Mutational analysis of a nanobody modelled against a C2 domain-containing protein

A glutamate projects from a helix in the middle of the site, with leucines to one side and an asparagine one turn further along. This surface belongs to the target, a C2 domain-containing protein from Euteleostomi, and the binder is a nanobody (VHH). All structures and binding outcomes described here come from computation, and none has been measured.

Target sequence: MGIISFVFVVQSTVLPDTSKKSRQKTRAVAKTTNPIFNHTMVYDGFKPEDLKEACVELSVWDHNKFANHFLGGLRIGLGTGKSYGIAVDWMDSTLDEATLWERMINSPNTWVEDTLPLRMLMVAKMTK

Starting nanobody: EVQLVESGGGLVQAGGSLRLSCVASGITFGLDSMAWYRQPPGNERDWVATIHRSETKYADSVKGRFTVSRDNAKNTLYLQMNSLEPEDTATYYCWDRREFIWGQGTLVTVSS

Predicted starting complex, target first:
Amino acid sequence: MGIISFVFVVQSTVLPDTSKKSRQKTRAVAKTTNPIFNHTMVYDGFKPEDLKEACVELSVWDHNKFANHFLGGLRIGLGTGKSYGIAVDWMDSTLDEATLWERMINSPNTWVEDTLPLRMLMVAKMTK
Amino acid sequence: EVQLVESGGGLVQAGGSLRLSCVASGITFGLDSMAWYRQPPGNERDWVATIHRSETKYADSVKGRFTVSRDNAKNTLYLQMNSLEPEDTATYYCWDRREFIWGQGTLVTVSS
């Protein structure tokens, strides 16, 4: 007798990710519909000017034995539609996502916390 | 170049109301990406509210008491503060989220 269950993984990427080196993943969490990852992803080396140009993309996946299914994601950035002078479709943060990024920028040395609804994400492109 | 000037601060009794203004110059896209922050005496700046496009979000501590509005014809962002409490005492700043420009601030003191 088998029980079908989710195998949750969260992936993080910093956009723009031209080198494809910013991706980080959590461990897989199974046998629950309310996963807790207790995972810290660290990105350092940002200059102050990068903070208005970057966006952290989080994606939640079901990595079960048969397939990898995208369950939803977030784009945490200012939502300006631009990055480093170029129009980009992935700088599309909602108010809630953009507010979290804003609070982080303006609260140095302090953790900021929020609850954000997962959504469908347009595939990130490096073009207009 | 964007410049922001806040005004409307002052001394008010607990339970009272004030309306702050933030007059912007050099704005090319209207006031659709702005925020209010406050800095209590001796503390760091705290987020109060953000306008992003047509939506507004508030900090839990001010929700239901503070309202952000704008008059694009006058390039002015407003913060209506009702039911003021002593913990609302702070210097209030507006912030342009596109240009990362702060105003000089306006002091609000709420006495008990």
């Amino acid at each position: 007798m088998g029980i079908i269950s989710f195998v949750f993984v969260v992936q993080s990427t910093v956009l723009p990710d031209t080198s494809k080196k910013s991706r980080q993943k959590t461990r897989a969490v199974a046998k629950t519909t309310n996963p807790i990852f207790n995972h810290t992803m660290v990105y350092d080396g940002f200059k102050p000017e990068d903070l208005k140009e970057a966006c952290v993309e989080l994606s939640v996946w079901d990595h079960n034995k048969f397939a990898n299914h995208f369950l939803g994601g977030l784009r945490i950035g200012l939502g300006t539609g631009k990055s480093y002078g170029i129009a980009v479709d992935w700088m599309d943060s909602t108010l809630d996502e953009a507010t979290l990024w804003e609070r982080m920028i303006n609260s140095p040395n302090t953790w900021v916390e929020d609850t954000l609804p997962l959504r469908m994400l347009m595939v990130a492109k490096m073009t207009k | 170049e964007v410049q922001l000037v806040e005004s409307g601060g002052g001394l008010v009794q607990a339970g009272g109301s004030l309306r702050l203004s933030c007059v912007a110059s050099g704005i090319t896209f209207g006031l659709d990406s702005m925020a209010w922050y406050r800095q209590p005496p001796g503390n760091e700046r705290d987020w109060v509210a953000t306008i992003h496009r047509s939506e507004t979000k508030y900090a839990d501590s001010v929700k239901g008491r503070f309202t952000v509005s704008r008059d694009n014809a006058k390039n002015t962002l407003y913060l209506q503060m009702n039911s003021l409490e002593p913990e609302d005492t702070a210097t209030y700043y507006c912030w342009d989220r596109r240009e990362f420009i702060w105003g000089q601030g306006t002091l609000v003191t709420v006495s008990s």

Residues are numbered sequentially along each chain, without an antibody numbering scheme. In the starting model the glutamate, target E102, is met by binder Y37, T50, W95 and R97. Binder W47 lies against target T99 and R103, and binder K57 forms salt bridges with target D96 and D114. Every mutation is made in the binder, and each variant is built on and compared with the reference, the best design up to that point.

1. G30N adds a polar side chain in CDR1, where the glycine makes no stable contact with the target. With G30N, predicted binding holds steady. The asparagine also stays clear of the target, which probably explains the tolerance, although binder F100 picks up a contact with target L51. The starting design remains the reference.

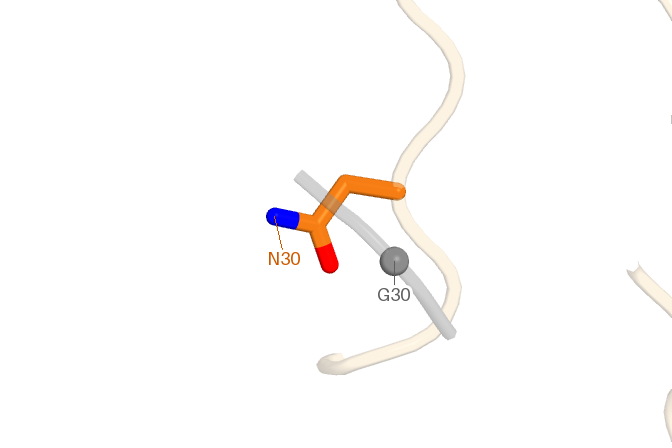
Close-up of G30N with the old binder laid onto the new pose, in the close-up colours of gray for the old side chain, orange for the new and blue for the target, none of whose residues is near enough to draw here. Dashes in these pictures mark polar contacts in a single prediction; the text counts only contacts that most of the models share.

2. E55M/T56I/F100Q alters CDR2 and CDR3 together. Binder E55 rests on target L95, T56 grazes the same leucine, and F100 lies against target K52, L78 and I105. With these mutations in place, the binder is predicted to roughly match the reference. The pose shifts: M55 keeps L95, I56 has no lasting contact, and Q100 only brushes target E102 and N106. Binder Y37 loses its hydrogen bonds to those residues, while binder H52 reaches target T94, binder R53 reaches target D92, and binder R98 forms a salt bridge with target E53. Gains may offset losses, but the individual effects cannot be separated. The variant is not kept.

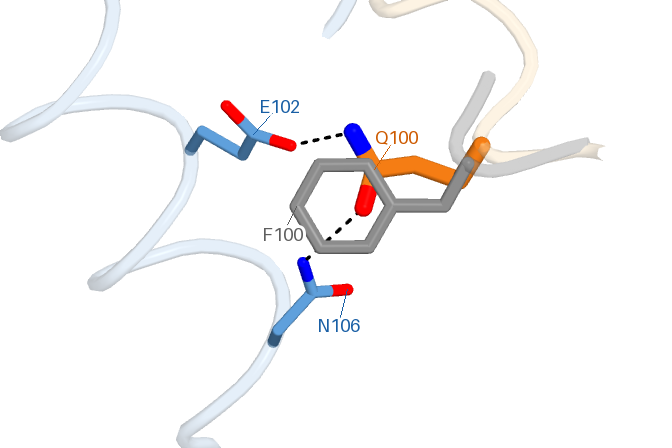
F100Q with target E102 and N106, the old binder laid onto the new pose.

3. H52T puts a short, β-branched residue in CDR2, where the histidine sits at the edge of contact with target L78, G79 and L95. What H52T produces is weaker predicted binding. The variant has no reliable modelled pose, so contacts cannot explain the loss. Threonine may be too short, or too bulky near the backbone, for this position. H52 stays.

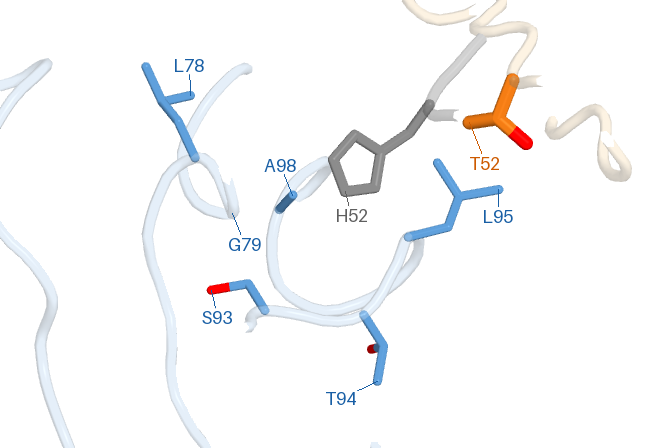
H52T with target L78, G79, S93, T94, L95 and A98.

4. R97W replaces a CDR3 arginine that lies against target E102 and forms a salt bridge with it. The mutation leaves predicted binding about as it is. The tryptophan hydrogen-bonds to E102 and covers target L78 and A98. Binder F100 gains target L51, and binder K57 loses its close packing with target D96. Either the new contacts compensate for the salt bridge, or that bridge contributes little. The reference is unchanged.

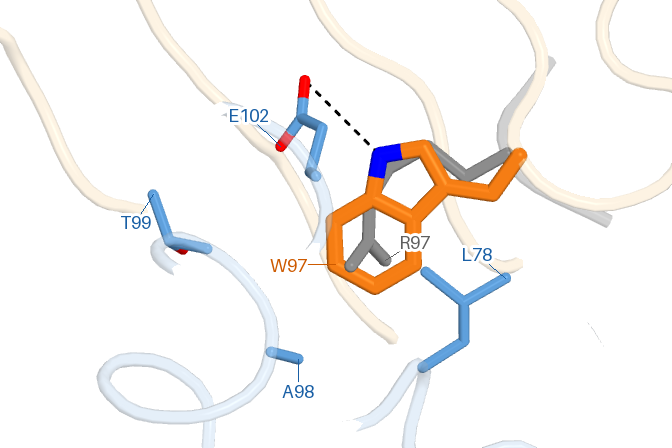
R97W with target L78, A98, T99 and E102.

5. M34A/E55Q/T56A combines a mutation at CDR1 M34, which has no persistent target contact, with mutations at E55, which rests on target L95, and T56, which skims it. With this combination, predicted binding improves. A34 remains away from the target, Q55 and A56 touch L95 only lightly, and binder R97 now lies against target L78. These small changes do not clearly explain the gain. Removing a negative charge near target D96 could help, but variant 2 also removes it without a net benefit, and no single mutation can be credited. All three are carried forward in the new reference.

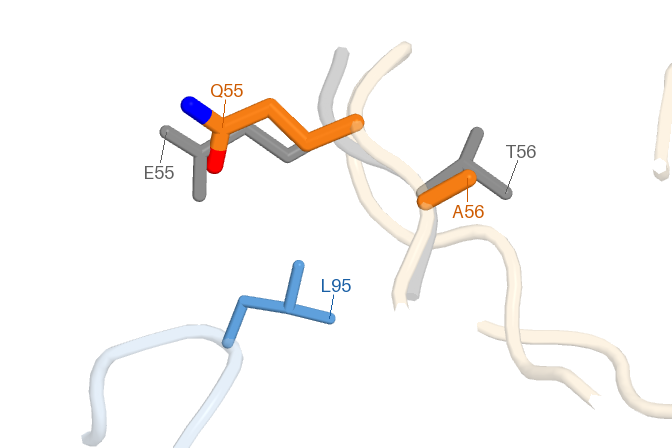
E55Q and T56A with target L95.

6. T50P changes a CDR2 threonine that sits against target E102 and hydrogen-bonds to it. With T50P in place, the binder is predicted to underperform the reference. Proline contacts target L95 and T99 but cannot donate a hydrogen bond. Binder Q55 and R97 gain contact with target L95 and A98, respectively, while binder W47 and K57 lose target T99 and binder W95 loses target N106. The missing hydroxyl is a likely cause, and proline may also distort the strand. T50 is retained.

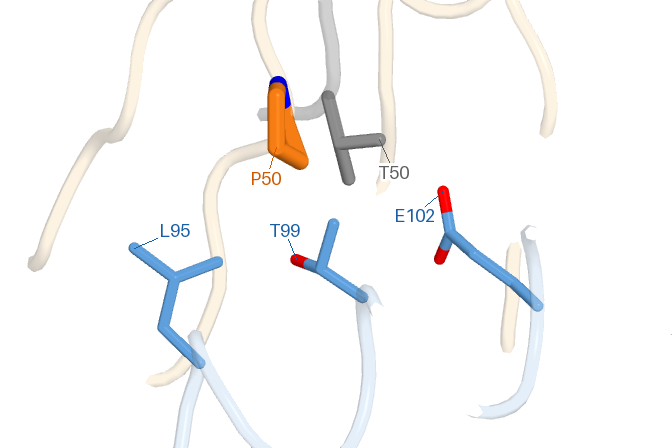
T50P with target L95, T99 and E102.

7. A35Y/Q55W/W95T adds two aromatic side chains and removes another. Binder A35 just reaches target E102, Q55 grazes target L95, and W95 lies against target E102 and N106. What this set produces is much weaker predicted binding, with no dependable pose from which to read contacts. Tyrosine may crowd the glutamate, and threonine may leave a gap where the tryptophan sat, but the variant does not isolate either effect or that of Q55W. It is discarded.

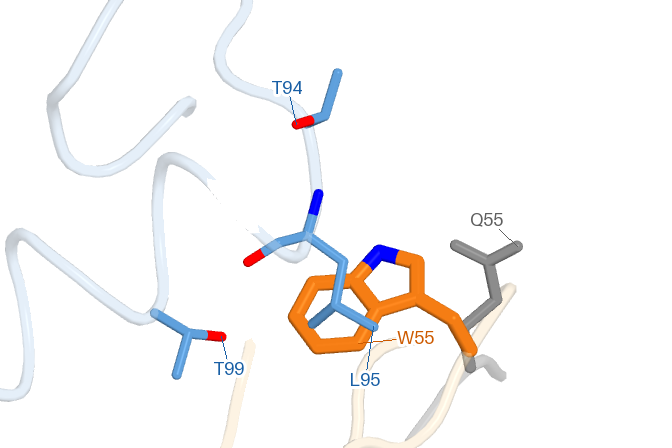
Q55W with target T94, L95 and T99, the variant laid onto the earlier design's pose.

8. H52M replaces the CDR2 histidine, which in the current reference leans on target L95. What H52M does to predicted binding is strengthen it. Methionine keeps L95 and extends to target A98. Its flexible, unbranched, nonpolar side chain probably fits this hydrophobic part of the helix better than a polar ring or the short threonine of variant 3. The H52M design becomes the reference.

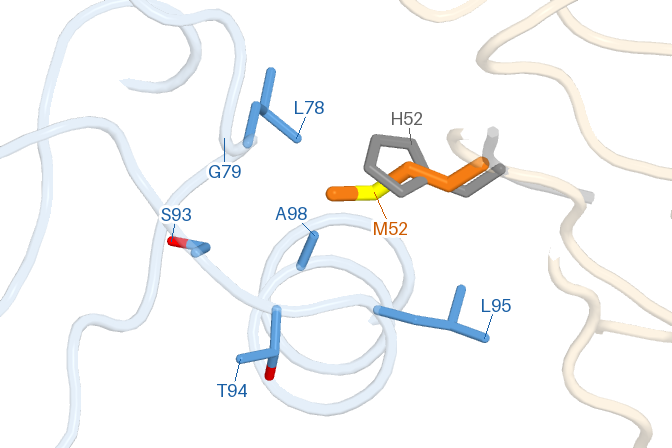
H52M with target L78, G79, S93, T94, L95 and A98.

9. T50A trims the threonine that contacts and hydrogen-bonds to target E102 down to a methyl group. With T50A, predicted binding weakens. Alanine makes only marginal contact with target L95, T99 and E102. Binder R97 regains a salt bridge to E102 but gives up a hydrogen bond to the backbone of target L78, and binder M52 loses target A98. Because alanine lacks the backbone constraints of proline, this result points more directly to the value of the threonine side chain and its hydrogen bond. The reference keeps T50.

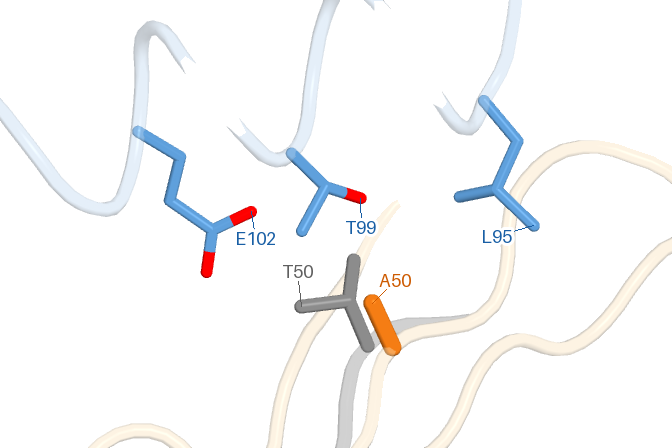
T50A with target L95, T99 and E102.

10. R97S shortens the CDR3 arginine, which now lies along target L78 and hydrogen-bonds to its backbone. With R97S in place, the binder is predicted to outperform the reference. Serine makes only faint contact with L78, and the gains appear elsewhere. Binder D32 meets target T80, the backbone of binder R98 hydrogen-bonds to target K52, and binder F100 adds target L51. A small residue may let the neighbouring loops settle closer to the target, which would also fit the lack of improvement with bulky tryptophan in variant 4. R97S is carried forward.

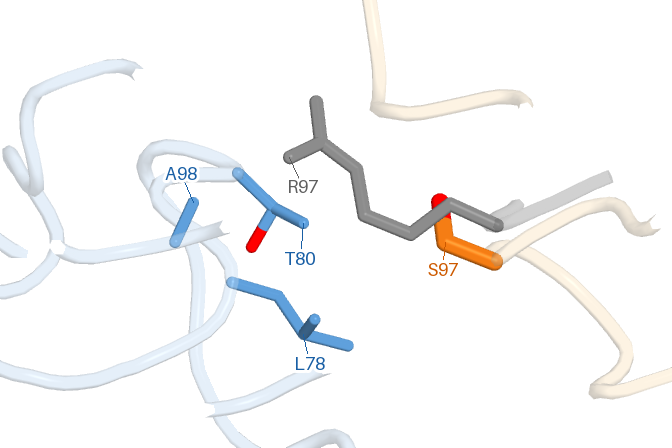
R97S with target L78, T80 and A98.

11. F100M substitutes a flexible chain for the CDR3 ring that lies among target L51, K52, L78 and I105. What F100M produces is essentially unaltered predicted binding. Methionine retains K52 and I105 but loses both leucines. The patch appears to accept another nonpolar side chain, even one that covers less of it. F100 remains in the reference.

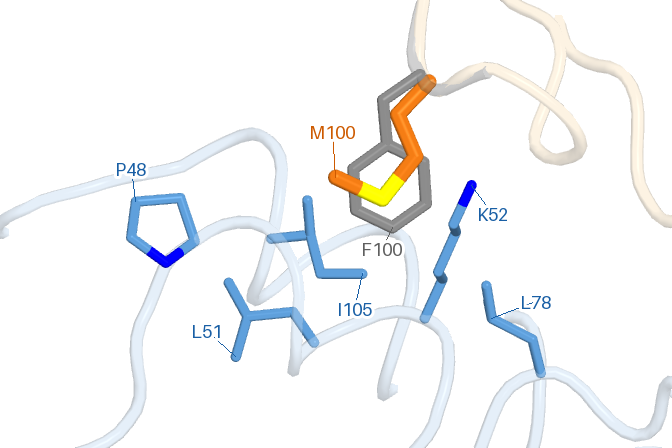
F100M with target P48, L51, K52, L78 and I105.

12. M52I exchanges the methionine, now in contact with target T94, L95 and A98, for a branched residue of similar size. The effect of M52I is to weaken predicted binding. Isoleucine holds only L95, and a new hydrogen bond from binder S33 to target E102 does not make up the difference. Since both side chains are hydrophobic, reach and shape probably account for the loss. M52 stays.

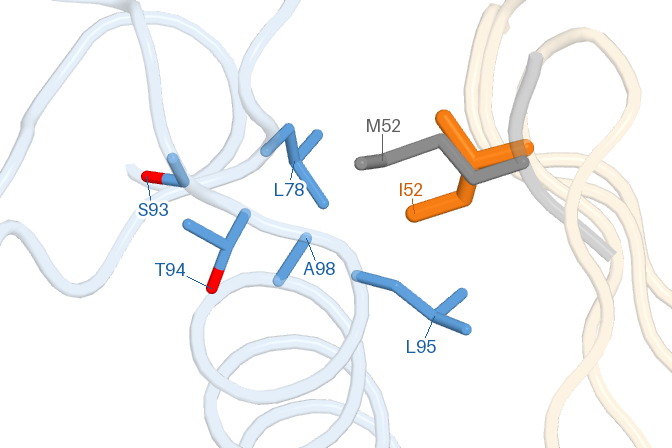
M52I with target L78, S93, T94, L95 and A98.

13. A35L enlarges the CDR1 alanine that lies just within reach of target E102. With A35L, predicted binding weakens sharply. Leucine presses against the glutamate, binder Y37 loses both its hydrogen bond and its packing there, and binder D32 loses target T80. The added bulk likely displaces a polar partner of the carboxylate while offering no hydrogen bond in return. This agrees with variant 7, although it does not show that A35Y alone causes that loss. The mutation is dropped.

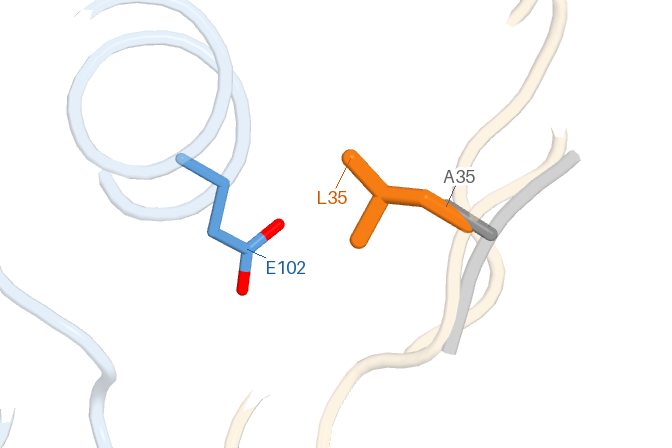
A35L with target E102.

14. D32M removes the charge from a CDR1 residue that rests against target T80. With D32M in place, the binder is predicted to perform about as well as the reference. Methionine keeps the T80 contact, binder M52 trades target T94 for G79, and binder E99 forms a salt bridge with target K52. The contact with T80 therefore seems not to depend on charge. The reference is unchanged.

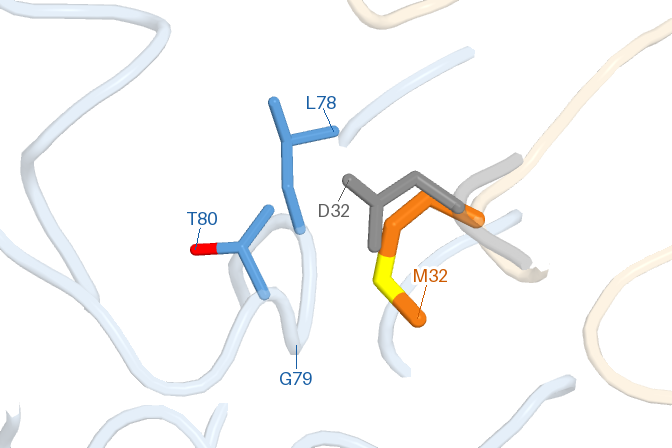
D32M with target L78, G79 and T80.

15. T50Y replaces the threonine hydrogen-bonded to target E102 with a much larger hydroxyl-bearing residue. The result is weaker predicted binding. Tyrosine contacts target A98, T99 and E102 but does not reproduce the hydrogen bond. Binder Y37 also loses its hydrogen bond to target N106, and binder D32 leaves target T80. Together with the proline and alanine variants, this suggests that the position needs a hydroxyl at the short distance threonine provides. T50 is kept.

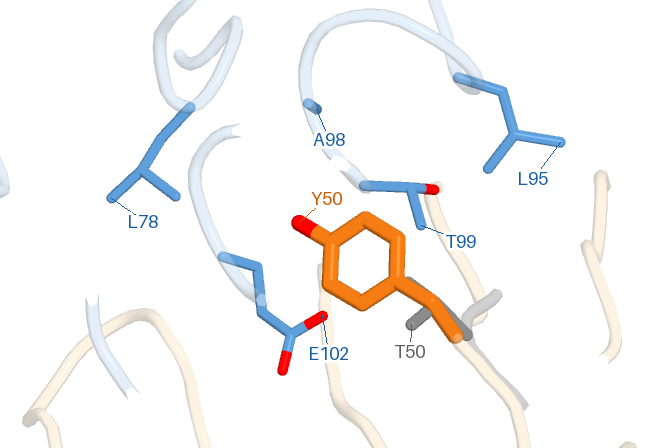
T50Y with target L78, L95, A98, T99 and E102.

16. M52V places a smaller branched residue where methionine spans target T94, L95 and A98. What M52V does to predicted binding is weaken it. Valine, like isoleucine, touches only L95. Threonine, isoleucine and valine all branch at the β-carbon and all fall below their references, which suggests that this position favors a longer, unbranched side chain. M52 is retained.

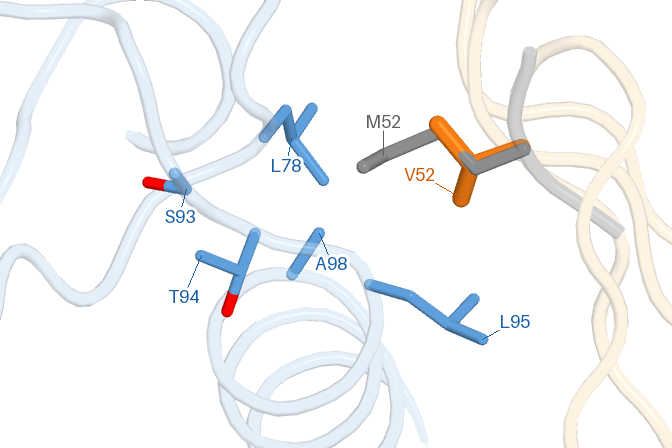
M52V with target L78, S93, T94, L95 and A98.

The best design overall is variant 10, which carries M34A/H52M/E55Q/T56A/R97S. It is predicted to bind far better than the starting nanobody, and its interface is modelled with confidence.

Final nanobody: EVQLVESGGGLVQAGGSLRLSCVASGITFGLDSAAWYRQPPGNERDWVATIMRSQAKYADSVKGRFTVSRDNAKNTLYLQMNSLEPEDTATYYCWDSREFIWGQGTLVTVSS

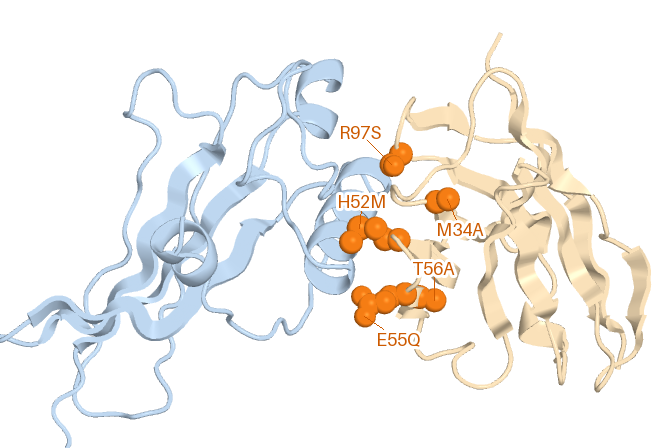
The whole final complex, with the target in pale blue, the binder in pale orange and the side chains that differ from the start as orange spheres.

The predictions favor a binder that surrounds target E102 with well-placed hydrogen-bond donors. Binder T50 and Y37 supply them, with Y37 also bonding to target N106, and a small alanine at binder position 35 leaves them room. Binder W95 lies against both target residues and binder W102 against N106. Binder W47 covers target T99 and R103, and binder K57 pairs with target D96 and D114. These tryptophans, Y37 and K57 are never mutated alone, so their roles are inferred from contacts.

On either side of this centre, the predictions favor nonpolar side chains: methionine at binder position 52 for target T94, L95 and A98, and phenylalanine or methionine at position 100 for the patch around target K52 and I105. Serine is preferred at binder position 97, where a salt bridge to E102 appears dispensable, while positions 30 and 32 tolerate the substitutions tried. The changes to avoid are added bulk at position 35, β-branched residues at position 52, and replacements for T50 that give up its hydrogen bond to target E102.